The target was a carboxypeptidase-like protein from Flavobacteriaceae, with the sequence: MCVMRFFIITFFFFISLQNFGQSFKMSSLIDDYNRNGEIEGVVFDGENESEPLIFAEVFVKETNMAVVTEIDGSFKLSLKPGKYSLLFSFIGYKSIEIKNIEVSSSSTIKLNQVLNALKIETSISEINTILKAK

The starting binder was a nanobody (VHH), with the sequence: QLQLVETGGGLVKPGGSLRLSCVVSGFDVRYRLMAWVRQAPGKELEWVSSIFAAAGITYYEDSVKGRFTISTDNAKNTLYLQMSSLKPEDTAVYYCARPLGAYPDGTYYHWGQGTQVTVSS

Backbone model:
């Protein structure tokens, strides 16, 4: 919320260099502005003609936190600048990990992912491993 | 150390109720997608319900909608499945689960030891 408010206010005033009666420190705005970047995208169901995959988990390994996809399959993450690994999961589907995602301040990374279900033709070792987890 | 411990199963007559509990250690249930899955004798593992507590979102398999309720107690780091109007076809070992990363051994979900639910006259 604060980041959104600063972006809106900063955007209007940065366009106009004619606001001479307003005095604020650019370093303070730059510090607030340099806090978060975003990763966003859509997760698709590879088993259903790439329909949106609802309620899939997008887990951020470095923060130990997750979001879930919305009805349209979309997700959005707001993260401090840094390097991240995302784990895309849905129950009964093969998980996918995307490593080495570099998030820069105020950047937006678009990252779509397709997940595929485990099928009866899946190797017996993969099925047995799921059943033997823990 | 990560651990999922299911309890609350038992023998119950058709139409009865049970509440399953899953005590979690090693991560915060609020910020991970959590699920209940079950395996009936001679059948494959079946997804039952999921919750993402941080967003207040729940989802249910069609055959249990209106009869089962998934919830968390975040202060106790515990996942629940309230089951009512139980039917013989609900007989299974029930597991709480969370997604895992892809590992070389193909493990996709971490789940506890399970708790037996038997619905019989």

All structures were modelled, so every effect on binding is a prediction rather than a measurement.

The first mutant carried isoleucine in place of Phe52 (numbered sequentially along the chain), a CDR2 residue whose ring lay against target Phe55, Ala66, Val67 and Val68. Computed binding went down sharply. No reliable bound arrangement emerged, suggesting that a branched aliphatic side chain could not stand in for a flat ring on this hydrophobic patch.

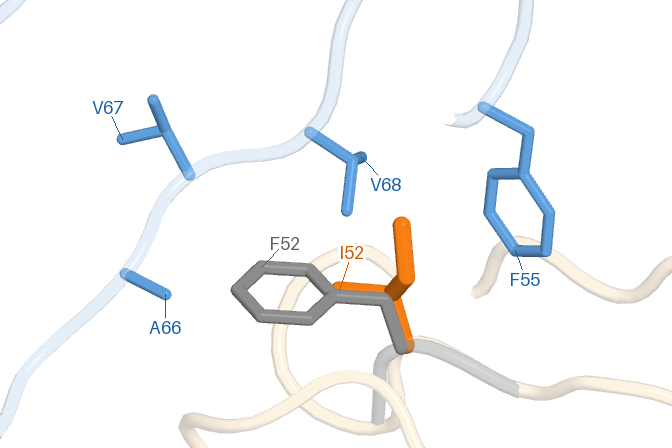
Isoleucine (orange) in place of Phe52 (gray), overlaid on the parent pose, with target Phe55, Ala66, Val67 and Val68 in blue. In every panel, a dashed line is a polar contact in that particular model; the text follows the consensus of the predictions, so the two can differ.

In CDR1, serine was tested in place of Leu33, which rested against target Phe55 and Glu57 and hydrogen-bonded to Glu57 through its backbone. The substitution was predicted to strengthen binding greatly, and this mutant became the parent sequence. Serine kept those contacts and added a side-chain hydrogen bond to Glu57, although binder His110 lost contact with target Lys134. A small hydroxyl-bearing residue probably suited the neighbouring carboxylate better than a bulky hydrocarbon did.

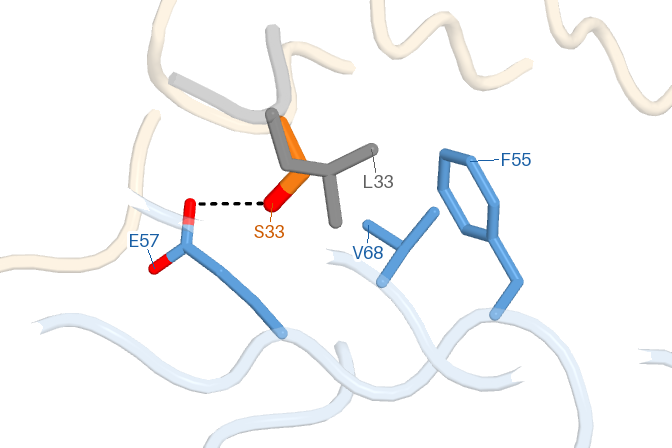
Serine in place of Leu33, with target Phe55, Glu57 and Val68.

The next mutant had glycine in place of Ala102, a CDR3 residue in contact with target Ser95. This was predicted to be deleterious. Glycine only grazed target Leu87 and Ser95, and removing the methyl group may have both reduced packing and loosened the loop.

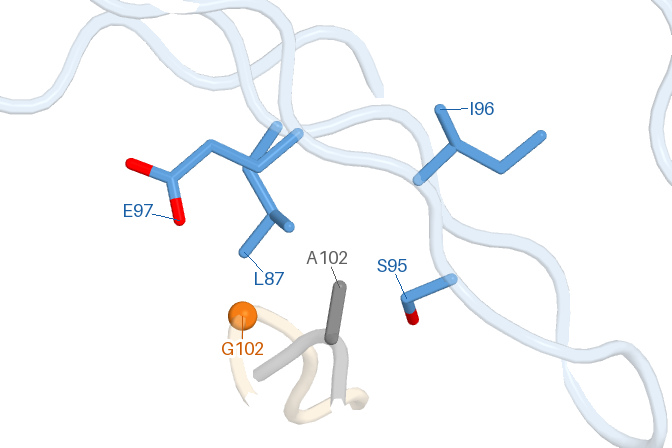
Glycine in place of Ala102, with target Leu87, Ser95, Ile96 and Glu97.

Also in CDR3, asparagine was introduced in place of Leu100, which had no persistent contact with the target. Computed binding went up markedly, and the substitution joined Ser33 in the parent sequence. Asparagine merely brushed target Leu87, while the binder shifted and its Arg32 lost packing against target Glu57 but kept their salt bridge. Direct contacts did not explain the gain; a polar residue may have favoured a better loop conformation.

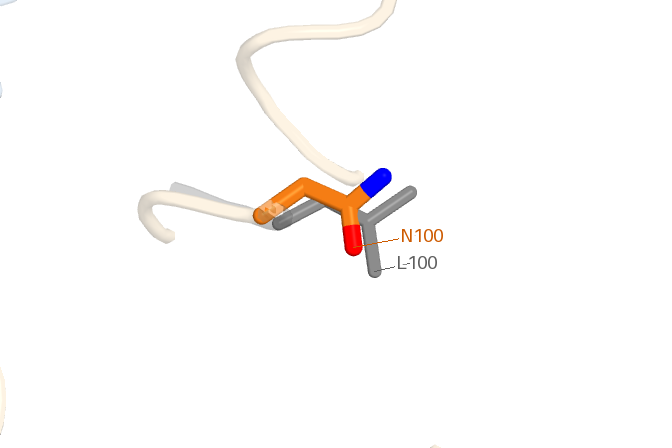
Asparagine in place of Leu100, with no target residue near enough to be drawn.

Tyrosine in place of Phe52 added a hydroxyl to the ring that covered target Phe55, Ala66, Val67 and Val68. It was predicted to weaken binding. Tyrosine still met Phe55 and Val68 and hydrogen-bonded to the Ala66 backbone, and binder Trp111 gained contact with target Ile130. These additions apparently did not repay the packing lost at Ala66 and Val67.

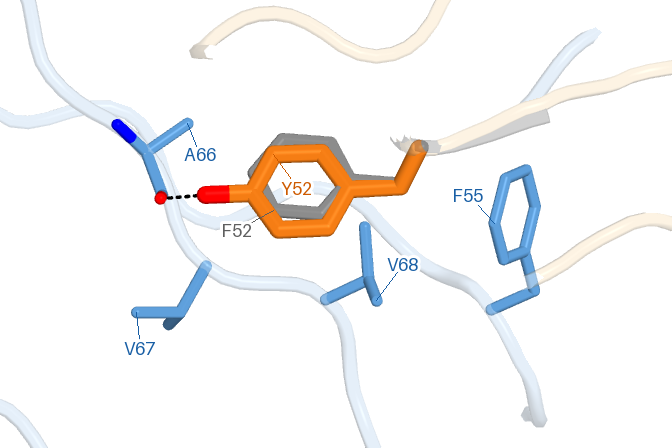
Tyrosine in place of Phe52, with target Phe55, Ala66, Val67 and Val68.

Leucine in place of Phe52 presented an aliphatic side chain to the same patch. A large destabilization of the complex was predicted. Leucine reached only target Val67 and Val68, and binder Ser33, Ala102 and Tyr109 also lost interactions, despite gains at Tyr31 and Ile57. Taken together, the substitutions here suggested that an aromatic ring mattered most, and that one without a hydroxyl fitted best.

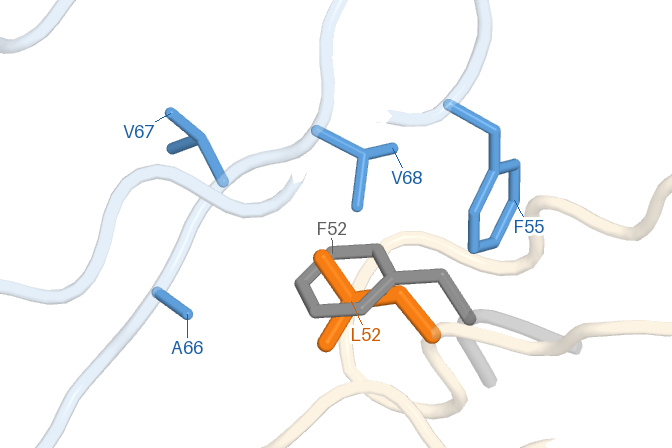
Leucine in place of Phe52, with target Phe55, Ala66, Val67 and Val68.

Valine was then put in place of Pro99, which sat in CDR3 against target Glu57 and Ser89. Computed binding fell steeply. The binder could not be placed with confidence, perhaps because the proline ring had held the loop in a shape that matched the target.

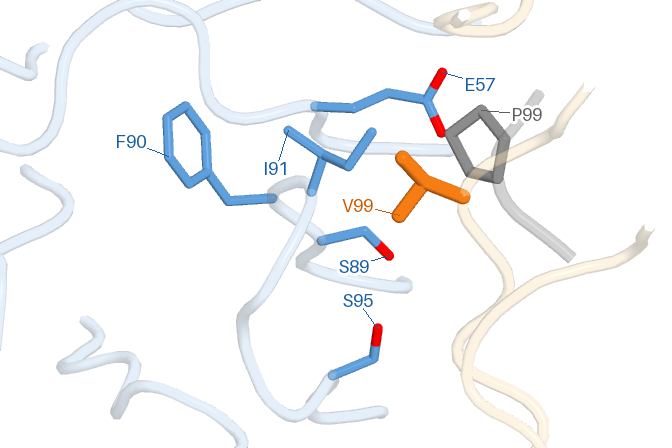
Valine in place of Pro99, with target Glu57, Ser89, Phe90, Ile91 and Ser95.

Another mutant bore methionine in place of Arg32, the CDR1 residue that formed a salt bridge with target Glu57 and leaned on Phe59. The change was predicted to be strongly deleterious. The modelled complex was poorly defined, and a long side chain without positive charge seemed insufficient beside the glutamate.

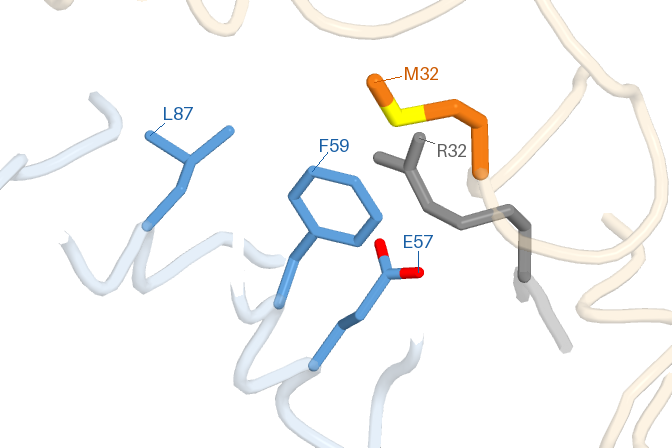
Methionine in place of Arg32, with target Glu57, Phe59 and Leu87.

Leucine was examined in place of Tyr109 in CDR3, which lay against target Phe90 and Ile91 and hydrogen-bonded to their backbone. This was predicted to weaken binding severely, and no dependable pose resulted. Leucine has neither ring nor hydroxyl, so it probably could not combine packing with hydrogen bonding along this target loop.

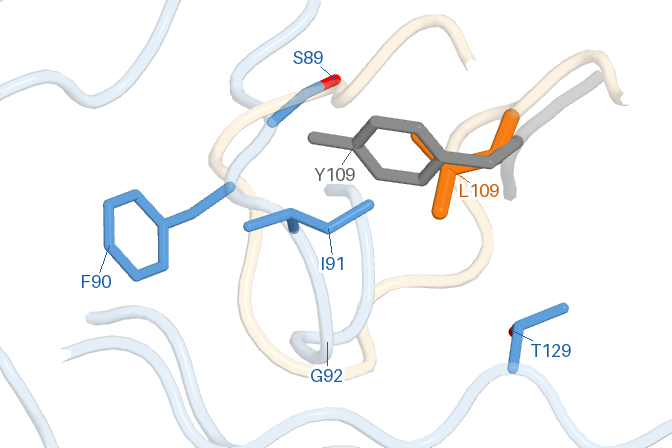
Leucine in place of Tyr109, overlaid on the parent pose, with target Ser89, Phe90, Ile91 and Gly92.

Glycine in place of Arg32 removed the side chain that paired with target Glu57 and touched Phe59. Computed binding dropped far below that of the parent sequence. The binding mode became uncertain, plausibly through loss of both charge pairing and packing, with added loop flexibility.

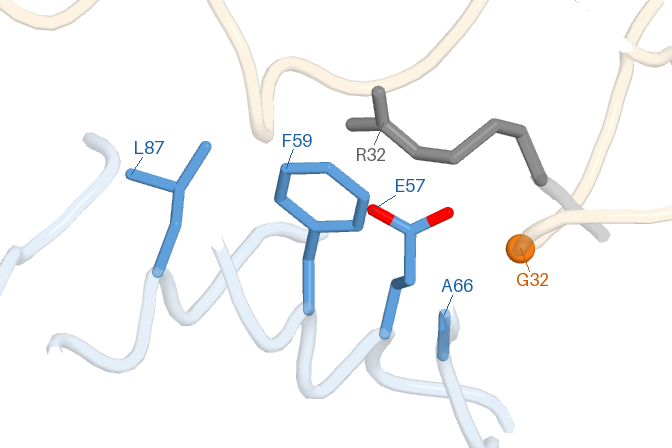
Glycine in place of Arg32, overlaid on the parent pose, with target Glu57, Phe59, Ala66 and Leu87.

In CDR2, phenylalanine was tried in place of Ile51, which made only glancing contact with target Phe55. It was predicted to destabilize the complex greatly, and no convincing pose was obtained. So slight a contact could not account for this, but the larger ring may have disturbed the nanobody's own packing beside Phe52.

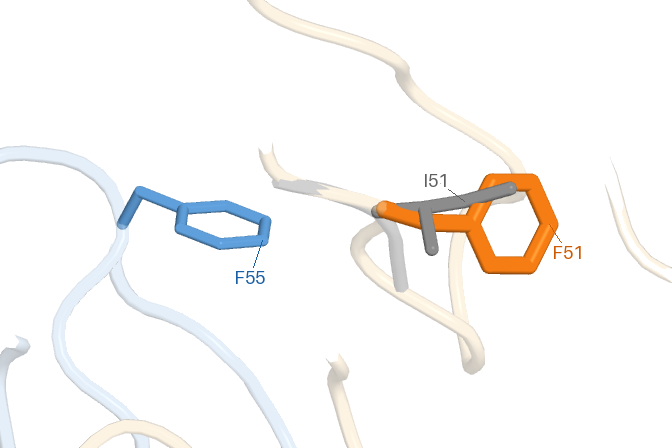
Phenylalanine in place of Ile51, overlaid on the parent pose, with target Phe55.

The adjacent position received glycine in place of Ser50, which abutted target Phe55. Computed binding went down substantially. Glycine made no lasting target contact, and the binder moved, bringing its Ile57 to target Val68 but drawing Ala102 away from target Ser95 and Ile96. The small serine side chain may therefore have helped to seat the whole binder.

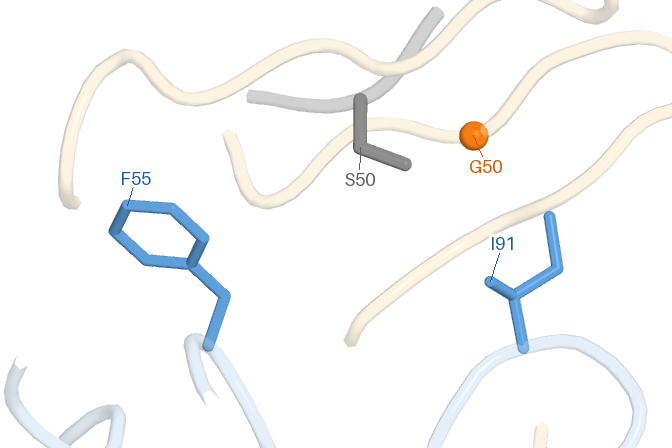
Glycine in place of Ser50, with target Phe55 and Ile91.

Tryptophan in place of Asn100 enlarged a CDR3 residue that scarcely reached target Leu87. The prediction was for much weaker binding. In a shifted pose, the tryptophan backbone hydrogen-bonded to target Ser95, and binder Arg32 and Tyr59 gained packing. However, binder Ala102 left target Ser95 and Ile96, and Tyr108 left target Lys94. As with leucine here, hydrophobic bulk seemed to favour a less suitable CDR3 arrangement.

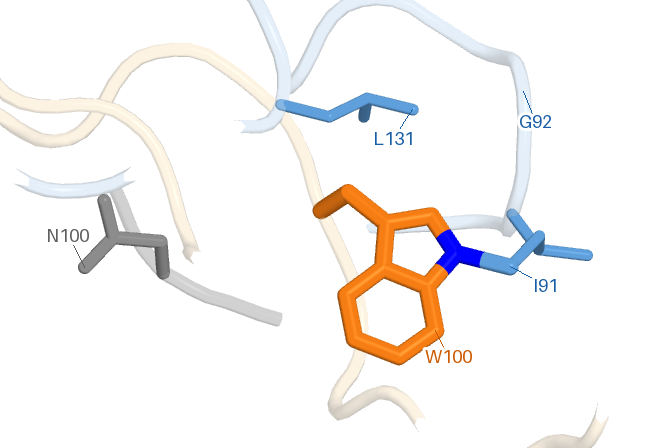
Tryptophan in place of Asn100, with the parent overlaid on the mutant pose, beside target Ile91, Gly92 and Leu131.

Further along CDR3, isoleucine was inserted in place of Tyr108, which contacted target Lys94, Ser95 and Leu118. The substitution was predicted to be highly deleterious. Isoleucine met target Ile130 instead, and the repositioned binder lost the contacts of its Ala102 with target Ser95 and Ile96. The reach of the tyrosine ring probably anchored this side of the loop.

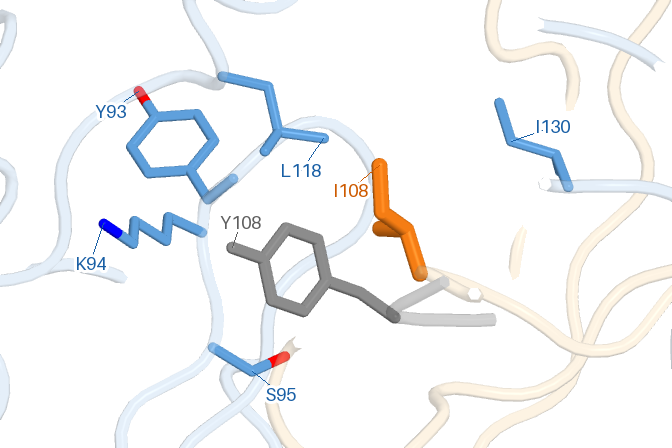
Isoleucine in place of Tyr108, with target Tyr93, Lys94, Ser95, Leu118 and Ile130.

Tyrosine in place of Arg32 set a neutral aromatic residue where arginine had engaged target Glu57 and Phe59. Computed binding declined steeply, and the model settled on no trustworthy pose. Since methionine and glycine had fared similarly, the salt bridge was the likeliest missing feature.

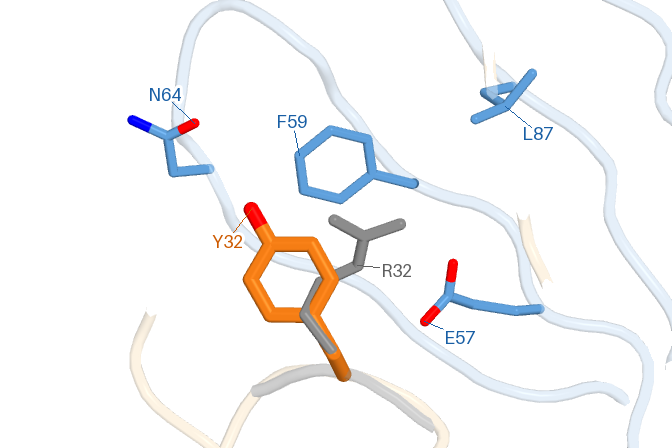
Tyrosine in place of Arg32, overlaid on the parent pose, with target Glu57, Phe59, Asn64 and Leu87.

Asparagine was assessed in place of Ser33, which touched target Phe55 and Glu57 and hydrogen-bonded to the latter through both backbone and hydroxyl. It was predicted to destabilize the complex considerably. Asparagine kept the backbone bond, reached target Val68 and bonded to the Phe55 backbone, while binder Arg32 regained packing against Glu57. Yet the pose shifted and the side-chain bond to Glu57 was lost, suggesting that asparagine, like leucine, was too large for this site.

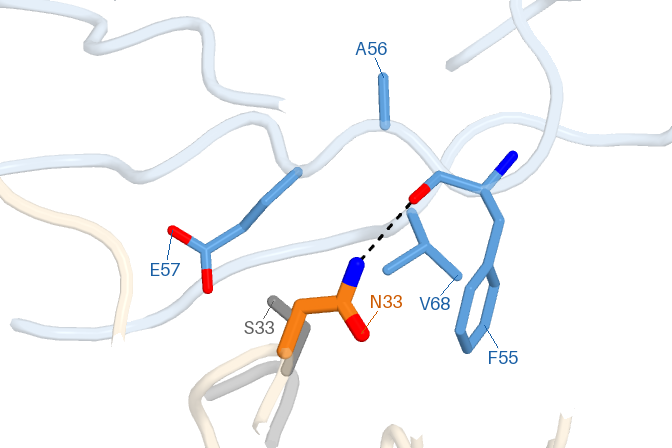
Asparagine in place of Ser33, with target Phe55, Ala56, Glu57 and Val68.

Glycine in place of Tyr31 removed a CDR1 ring that rested on target Met65. The effect was predicted to be roughly neutral, and the parent sequence was retained. Glycine only skimmed target Ala66, implying that the contact with Met65 had contributed little.

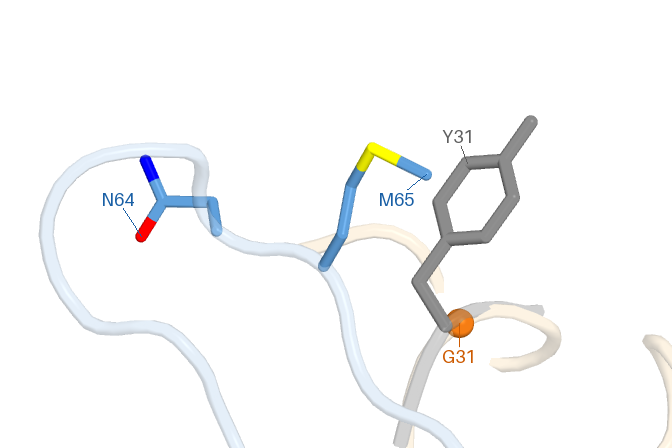
Glycine in place of Tyr31, with target Asn64 and Met65.

The best design overall carried serine in place of Leu33 and asparagine in place of Leu100. Its interface was modelled with confidence, and its computed binding was far above that of the starting nanobody.

Its sequence was: QLQLVETGGGLVKPGGSLRLSCVVSGFDVRYRSMAWVRQAPGKELEWVSSIFAAAGITYYEDSVKGRFTISTDNAKNTLYLQMSSLKPEDTAVYYCARPNGAYPDGTYYHWGQGTQVTVSS

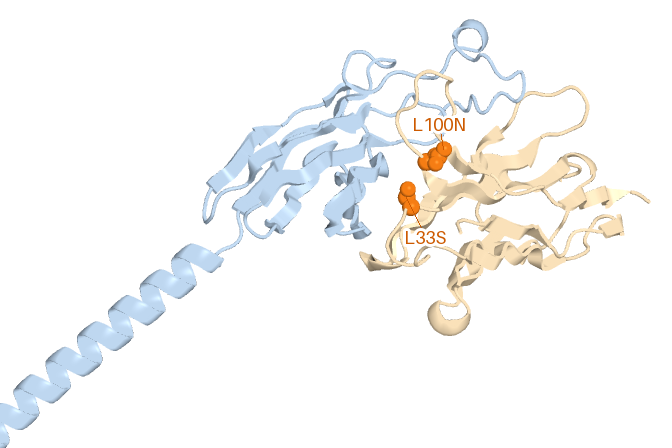
The whole final complex, with the target in pale blue, the binder in pale orange, and the side chains of binder Ser33 and Asn100 as orange spheres.

Against this target, the predictions favoured a binder that met Glu57 with the positive charge of Arg32 and the small hydroxyl side chain of Ser33. The hydrophobic patch formed by target Phe55 and Ala66 to Val68 was best covered by phenylalanine at binder position 52, with Ser50 and Ile51 preserved beside it. In CDR3, the models preferred Tyr109 for packing and hydrogen bonding at target Phe90 and Ile91, and Tyr108 for reaching target Lys94, Ser95 and Leu118. Rigid Pro99, polar Asn100 and compact Ala102 appeared to support that loop, whereas the ring of binder Tyr31 seemed dispensable.

The predictions disfavoured uncharged residues at binder position 32, aliphatic replacements for the rings at 52, 108 and 109, larger side chains at 33 and 51, hydrophobic bulk at 100, and glycine at 50 or 102. A new hydrogen bond was not sufficient in itself: it accompanied stronger predicted binding at Ser33, where the residue's existing contacts survived, but not where established interactions were given up.